# Nanobody substitutions against holo-[acyl-carrier-protein] synthase

The target is holo-[acyl-carrier-protein] synthase from Paenibacillus: MIYGIGHDVVEIERMNRILKGSSGGRFLQRILTAAERELPGAASRKAEFAAGRFAAKEAVSKAFGCGIGAKLAFDDIEILPDEAGKPRVTLNPKAWDRLGWTGKARPEIHISITHERSLASAFCVLERAEGGLPEDRLG

The starting nanobody, numbered sequentially along its chain, is: QLQLVESGGGLVQAGGSMRLSCAASGSISRYLMGWHRQAPGKQRELVAAILGDATNYDDSVKGRFTISRDNTKNTVYLQMNSLKVEDTAVYYCARLTLSVSEGEDYWGQGTQVTVSS

Computed backbone of the complex, before any changes:
Amino acid sequence: MIYGIGHDVVEIERMNRILKGSSGGRFLQRILTAAERELPGAASRKAEFAAGRFAAKEAVSKAFGCGIGAKLAFDDIEILPDEAGKPRVTLNPKAWDRLGWTGKARPEIHISITHERSLASAFCVLERAEGGLPEDRLG
Amino acid sequence: QLQLVESGGGLVQAGGSMRLSCAASGSISRYLMGWHRQAPGKQRELVAAILGDATNYDDSVKGRFTISRDNTKNTVYLQMNSLKVEDTAVYYCARLTLSVSEGEDYWGQGTQVTVSS
């Protein structure tokens, strides 16, 4: 069953303006994990790549209903390609606890990222298996 | 509607220091915040930006200016050291939106900074 849905859109040129200057690399470190920064697009198409990951991480946070903040920060979310090139989302284990999933069957996180001219767009779906009832329902 | 109010501007001699404050009427904790400036006859330019604890600076101010924030007071600061005459401008605080679907940027009224030689 669908647990949550999130969507976000980022203007690539706005990201480019924020990343301008000699401090832009440190700014990327707050948005991207170390593994994400090693991907080819992170260096060659910095603004486009960062815009896509920003939109995707915002979409993930919206799907959980919390937004980016104390429960779920940008660097708690890692998006790396699988063998087929499909983006896969991994959360920091501590973020799962802050989101209230301690000791529970975690939802699957699906993400799609699209770049179109001047925009990066991302869509996130959280999927739960049926029958994953919390222990606290006995309450 | 979010309101941003700058304060702390004024006249300072070259080589001096000044701290600007930007009080927000609502939470800023998860937003991209920035300081811009507009010198007479020039376009408004980004001076510094902050997201979480990550900062970025225009090359002309790096090493001299520091952006910071206090989320409990919903306030953004710009500490300006080693001021130059070229730093003379109206300084604006902004909440900058990267996500198109989340609305427009919000701007303060600006505060004048004048650096005399």

All structures and outcomes here are computed predictions, not measurements, and real binding may differ.

1. The first mutant combines Y57→Q in CDR2 with D105→W in CDR3. In the starting design, our baseline, Y57 grazes target S23 and D105 forms a salt bridge with target R14. Honestly, the prediction looks like a big step backward. No reliable pose emerges. Losing the salt bridge is a plausible cause, though either substitution could be responsible.

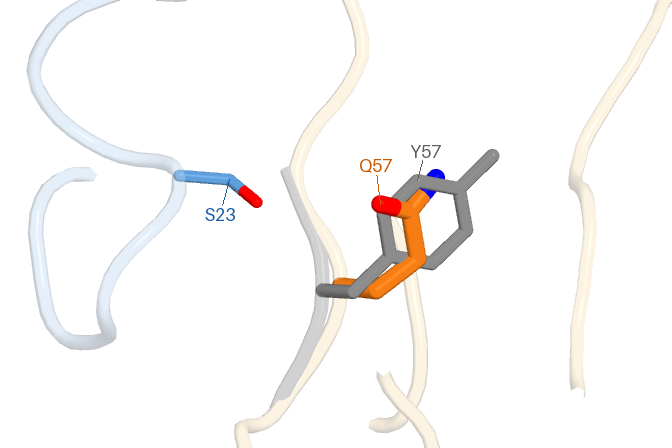
Y57→Q near target S23, laid onto the baseline pose, with the old side chain gray, the new one orange and target residues blue. In every panel, a dashed line is a polar contact in that particular model; the text counts only contacts that most of the models share.

2. L96→T and L98→H both lie in CDR3, where L96 brushes target R14 and I18, and L98 rests against target R14, M15 and F54. Here the pair sharply lowers predicted binding. The nanobody cannot be placed with confidence, perhaps because polar side chains suit this largely greasy patch poorly.

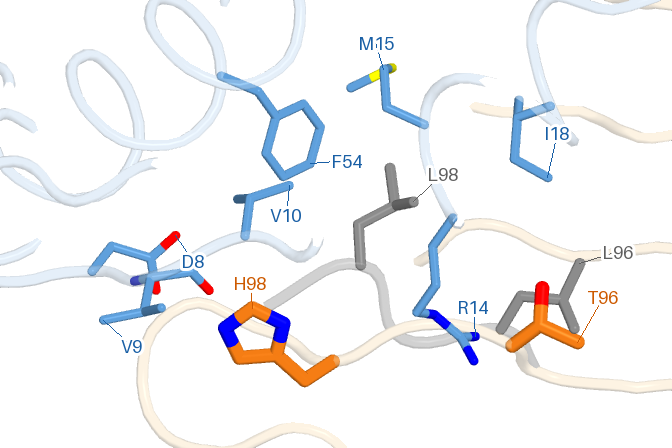
L96→T and L98→H laid onto the baseline pose, near target R14, M15, I18 and F54.

3. L98→M alone changes the leucine lying against target R14, M15 and F54. Set against the baseline, its modelled binding is inferior, and its pose is uncertain. Methionine is still hydrophobic, so the site probably also cares about leucine's branched shape.

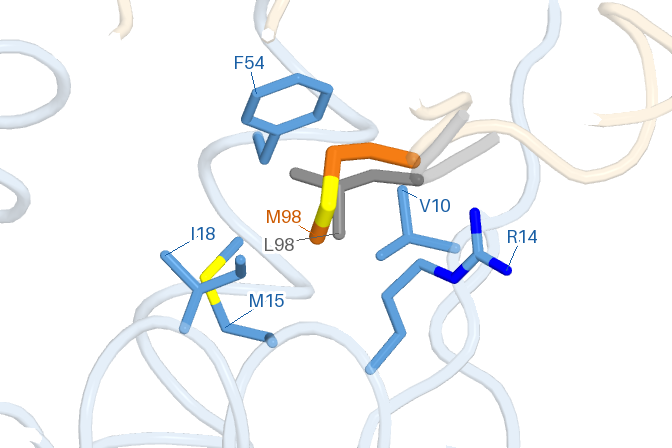
L98→M among target V10, R14, M15, I18 and F54.

4. L32→D in CDR1 comes with D53→P in CDR2. L32 sits against target I18 and F27, while D53 makes a salt bridge to target R30. Predicted binding after these substitutions is far weaker, with no dependable pose. A carboxylate against hydrophobic residues, a lost ion pair and a proline-constrained loop could each contribute.

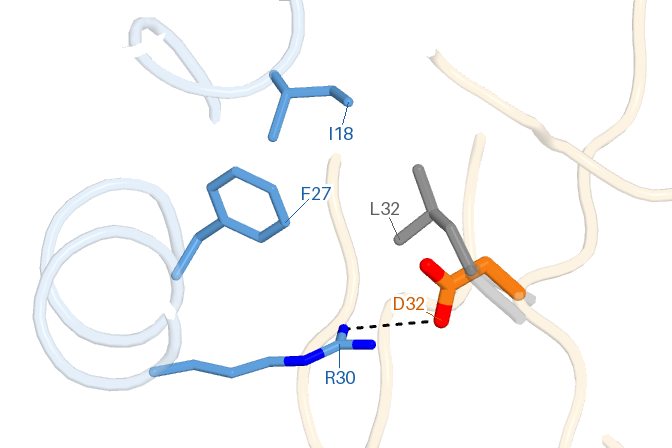
L32→D with target I18, F27 and R30.

5. Next are R30→N in the binder's CDR1 and T97→V in CDR3. Binder R30 just reaches target I68, and the T97 backbone hydrogen-bonds to target R14. Honestly, this mutant looks like a wash in the prediction, and it is not kept. N30 lies against target G69, and V97 retains the backbone bond, which needs no hydroxyl. Hydrogen bonds from binder D59 to target S22 and binder S99 to the target V9 backbone disappear, possibly offsetting any gain.

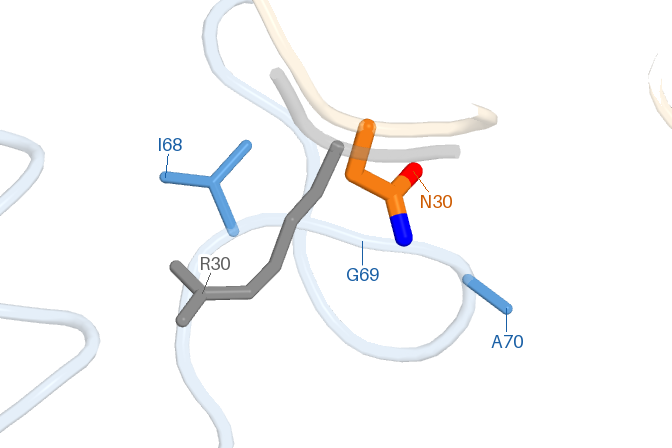
Binder R30→N beside target I68, G69 and A70.

6. D53→R and T55→R put two arginines into CDR2. D53 pairs with target R30, and T55 lightly touches target S23, R26 and F27. Here the substitutions greatly lower computed binding. No convincing complex forms, and repulsion from target R26 and R30 is a reasonable suspect.

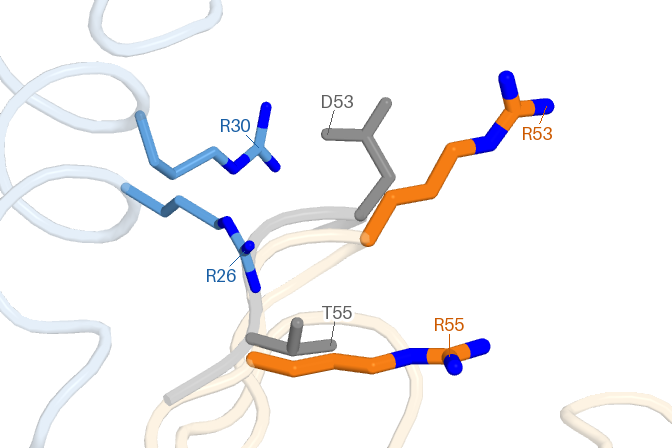
D53→R and T55→R with target R26 and R30.

7. L96→M and S101→L alter two marginal CDR3 contacts: L96 with target R14 and I18, and S101 with target D8, V9 and K62. Compared with the baseline, this mutant is predicted to be far inferior. Its placement is unresolved. Leucine may sit badly beside charged D8 and K62, but such light contacts hardly explain so large a loss.

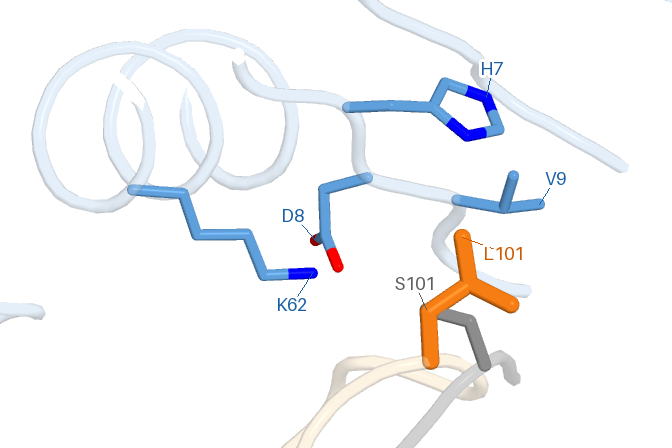
S101→L near target H7, D8, V9 and K62.

8. L32→I reshapes the side chain against target I18 and F27, while D105→G removes the salt-bridge partner of target R14. Binding afterward is expected to be much weaker, and there is no trustworthy pose to inspect. The missing charge could matter, as in the first mutant, but so could a looser CDR3 or isoleucine's branching.

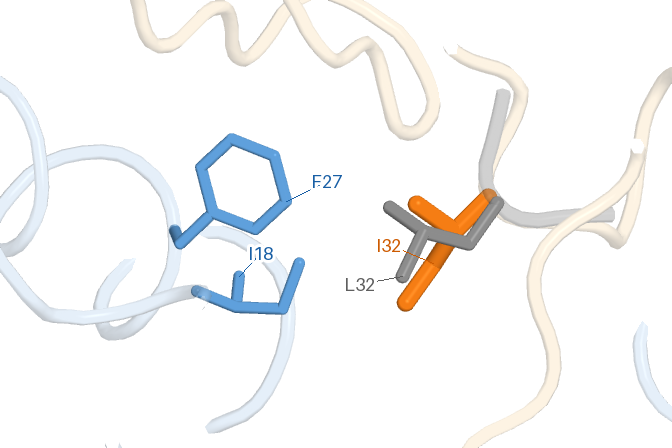
L32→I beside target I18 and F27.

9. A54→I enlarges a CDR2 residue tucked against target F27 and R30. Honestly, the modelled mutant looks like a long step backward. It finds no well-defined pose, which suggests there is too little room for isoleucine against this target helix.

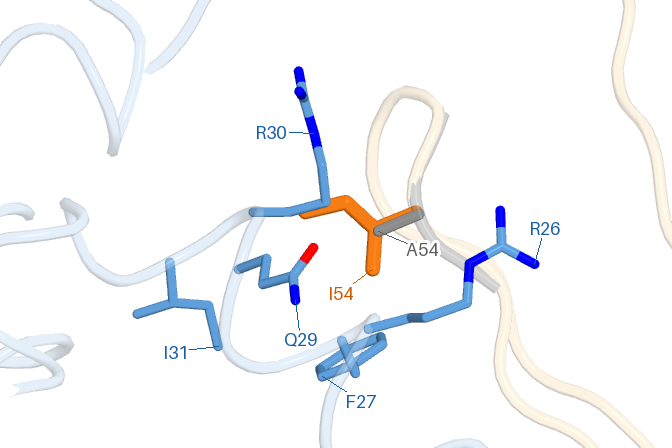
A54→I laid onto the baseline pose, with target R26, F27, Q29, R30 and I31.

10. E102→R and D105→E change two CDR3 acids. E102 lies near the similarly charged target E58, and D105 pairs with target R14. Here the combination lowers predicted binding steeply, leaving the docking uncertain. Reversing the charge at 102 looks sensible on paper, but arginine might be repelled by target K62, or the longer glutamate at 105 might misalign the salt bridge.

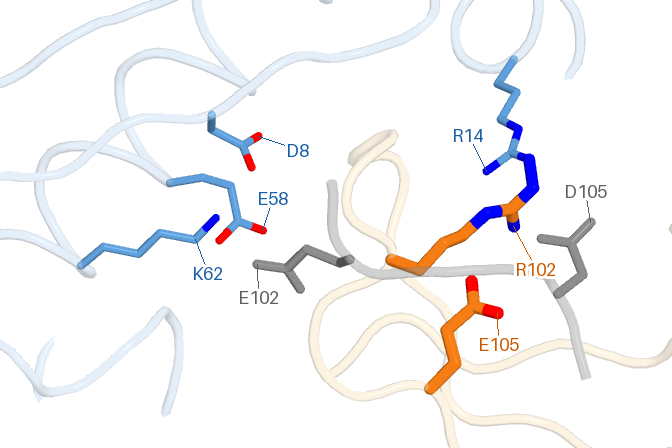
E102→R and D105→E with target D8, R14, E58 and K62.

11. A54→V replaces the alanine against target F27 and R30 with a small branched residue. Set against the baseline, its computed binding is inferior. V54 contacts target R26 as well as F27 and R30, but binder K62 loses its hydrogen bond to target S22. Valine costs less than isoleucine did, consistent with a penalty that grows with bulk.

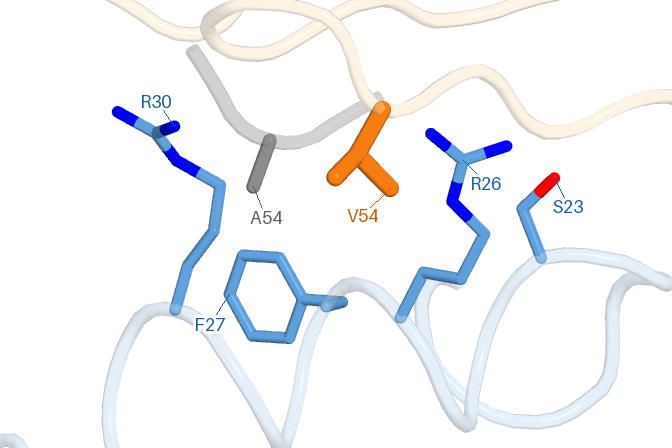
A54→V with target S23, R26, F27 and R30.

12. D53→G and N56→D both fall in CDR2. D53 pairs with target R30, while N56 hydrogen-bonds to the target backbone at I18, K20 and S23 and leans on S23 and F27. Predicted binding after the change is far weaker, with no credible pose. The salt bridge is gone, and aspartate cannot donate hydrogen bonds to backbone carbonyls, so either substitution may be at fault.

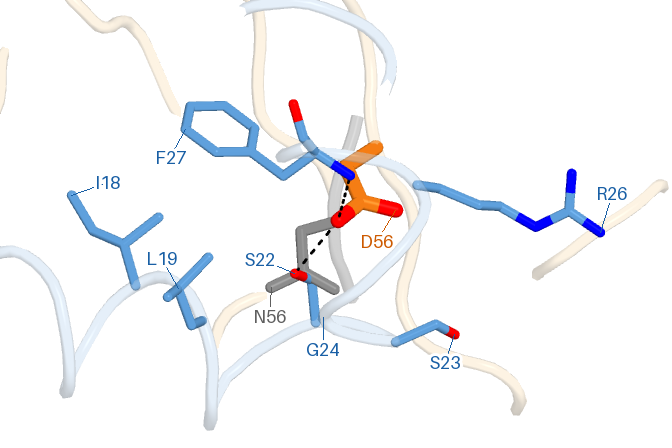
N56→D near target I18, S22, S23 and F27.

13. N56→S shortens that same asparagine, which bonds to the target backbone at I18, K20 and S23. Honestly, this mutant looks like a predicted improvement, and it becomes the baseline. S56 keeps the I18 hydrogen bond and nestles against target I18, G21, S22 and F27. The pose shifts, bringing binder R30 against target A70 and A73, though also near the positive target R98. Binder L32 loses its packing with target I18, A54 its packing with target R30, and D59 its hydrogen bond to target S22. A smaller donor may let the nanobody settle better overall.

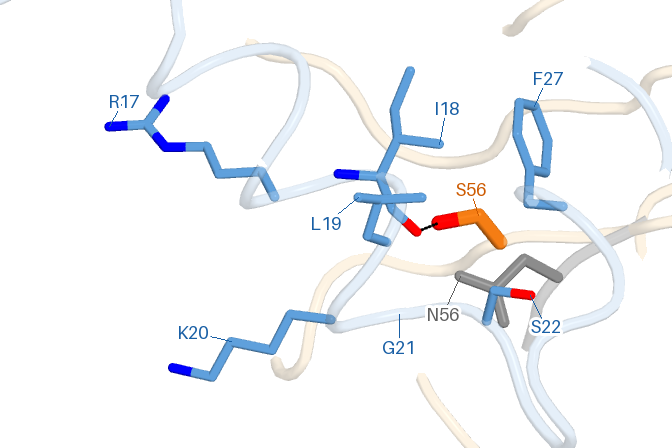
N56→S with target I18, K20, G21, S22 and F27.

14. R30→L and S99→W are made on the S56 baseline. Binder R30 now contacts target G69, A70 and A73 and forms a salt bridge with target D76. In CDR3, S99 hydrogen-bonds to target D8, the V9 backbone and, through its own backbone, R14. Here the pair drastically lowers expected binding, and no secure pose is found. Both substitutions remove polar interactions, and tryptophan may simply not fit.

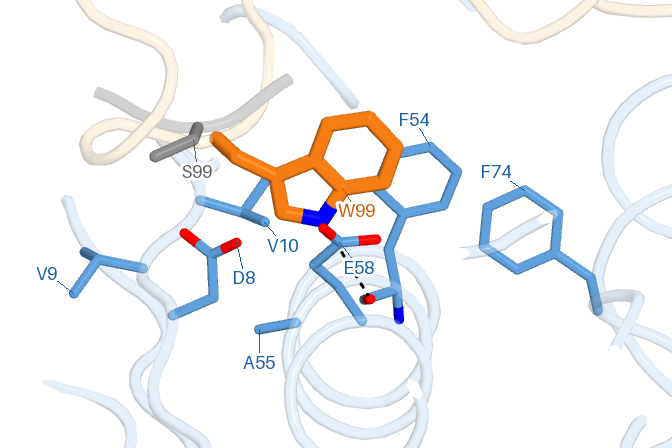
S99→W among target D8, V9, F54, E58 and F74.

15. T97→V returns alone, with T97 now only skimming target D8, V10, F54 and E58. Set against the baseline, its predicted binding is about the same, and it is not kept. The V97 backbone bonds to target R14, binder S101 bonds to target D8 and K62, and A54 regains target R30. Binder R30 leaves target A73 and R98, and binder Y31 loses its packing with target I68. The gains and losses apparently cancel.

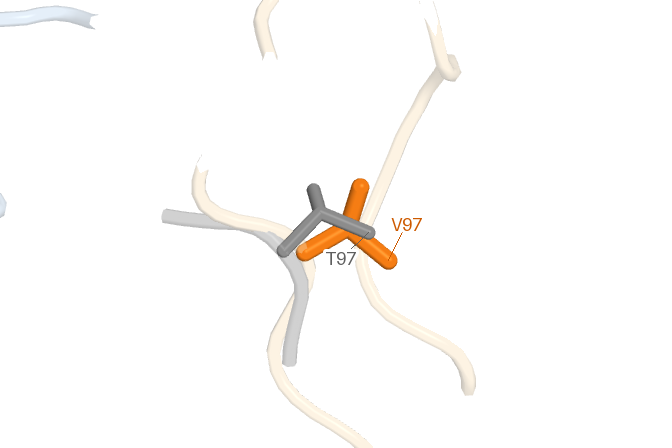
T97→V, with the baseline nanobody laid onto the mutant's pose.

16. A54→G is combined with T97→V. In the baseline, A54 presses against target R26 and F27, and T97 skims target D8, V10, F54 and E58. Modelled binding after these substitutions is stronger, and both are kept. G54 only grazes target R26, F27 and R30, and the V97 backbone bonds to target R14. The pose shifts: binder T55 gains a backbone-to-backbone hydrogen bond with target F27, and binder Y57 both rests on target S23 and bonds to it through its own backbone. Binder R30 withdraws from target A70, A73 and R98. Since T97→V alone is neutral, glycine probably makes the difference, perhaps by letting the CDR2 backbone approach the helix.

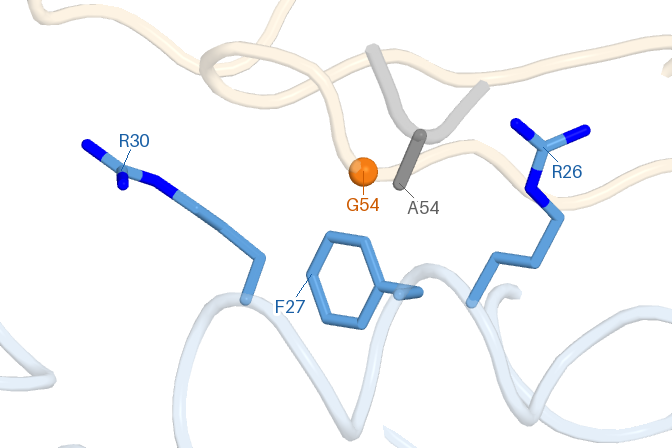
A54→G with target R26, F27 and R30.

The best design carries A54→G, N56→S and T97→V. It is predicted to bind far better than the starting nanobody, with moderate confidence in the interface.

Its sequence is: QLQLVESGGGLVQAGGSMRLSCAASGSISRYLMGWHRQAPGKQRELVAAILGDGTSYDDSVKGRFTISRDNTKNTVYLQMNSLKVEDTAVYYCARLVLSVSEGEDYWGQGTQVTVSS

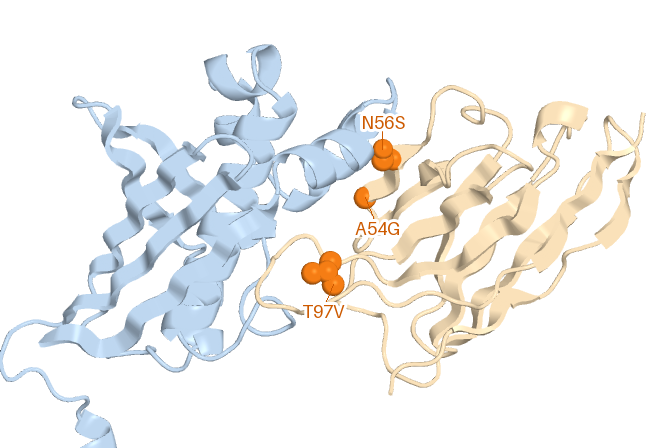
The final complex, with the target pale blue, the nanobody pale orange, and A54→G, N56→S and T97→V as orange spheres.

The predictions favor a compact CDR2 against the target surface from I18 to R30. Binder position 54 does best with minimal bulk, and 56 with a small hydrogen-bond donor facing the target I18 backbone. In CDR3, leucine is preferred over methionine at 98, against target R14, M15, I18 and F54. Position 97 accepts threonine or valine, and the V100 backbone pairs with target V9.

Less directly, because the evidence comes from paired substitutions, the predictions favor keeping binder L32 against target F27, aspartate at 105 for target R14, aspartate at 53, and small polar residues at 99 and 101 near target D8. They argue against branched side chains at 54 and, more tentatively, against arginines facing target R26 and R30 or polar replacements for the leucines at 32 and 98.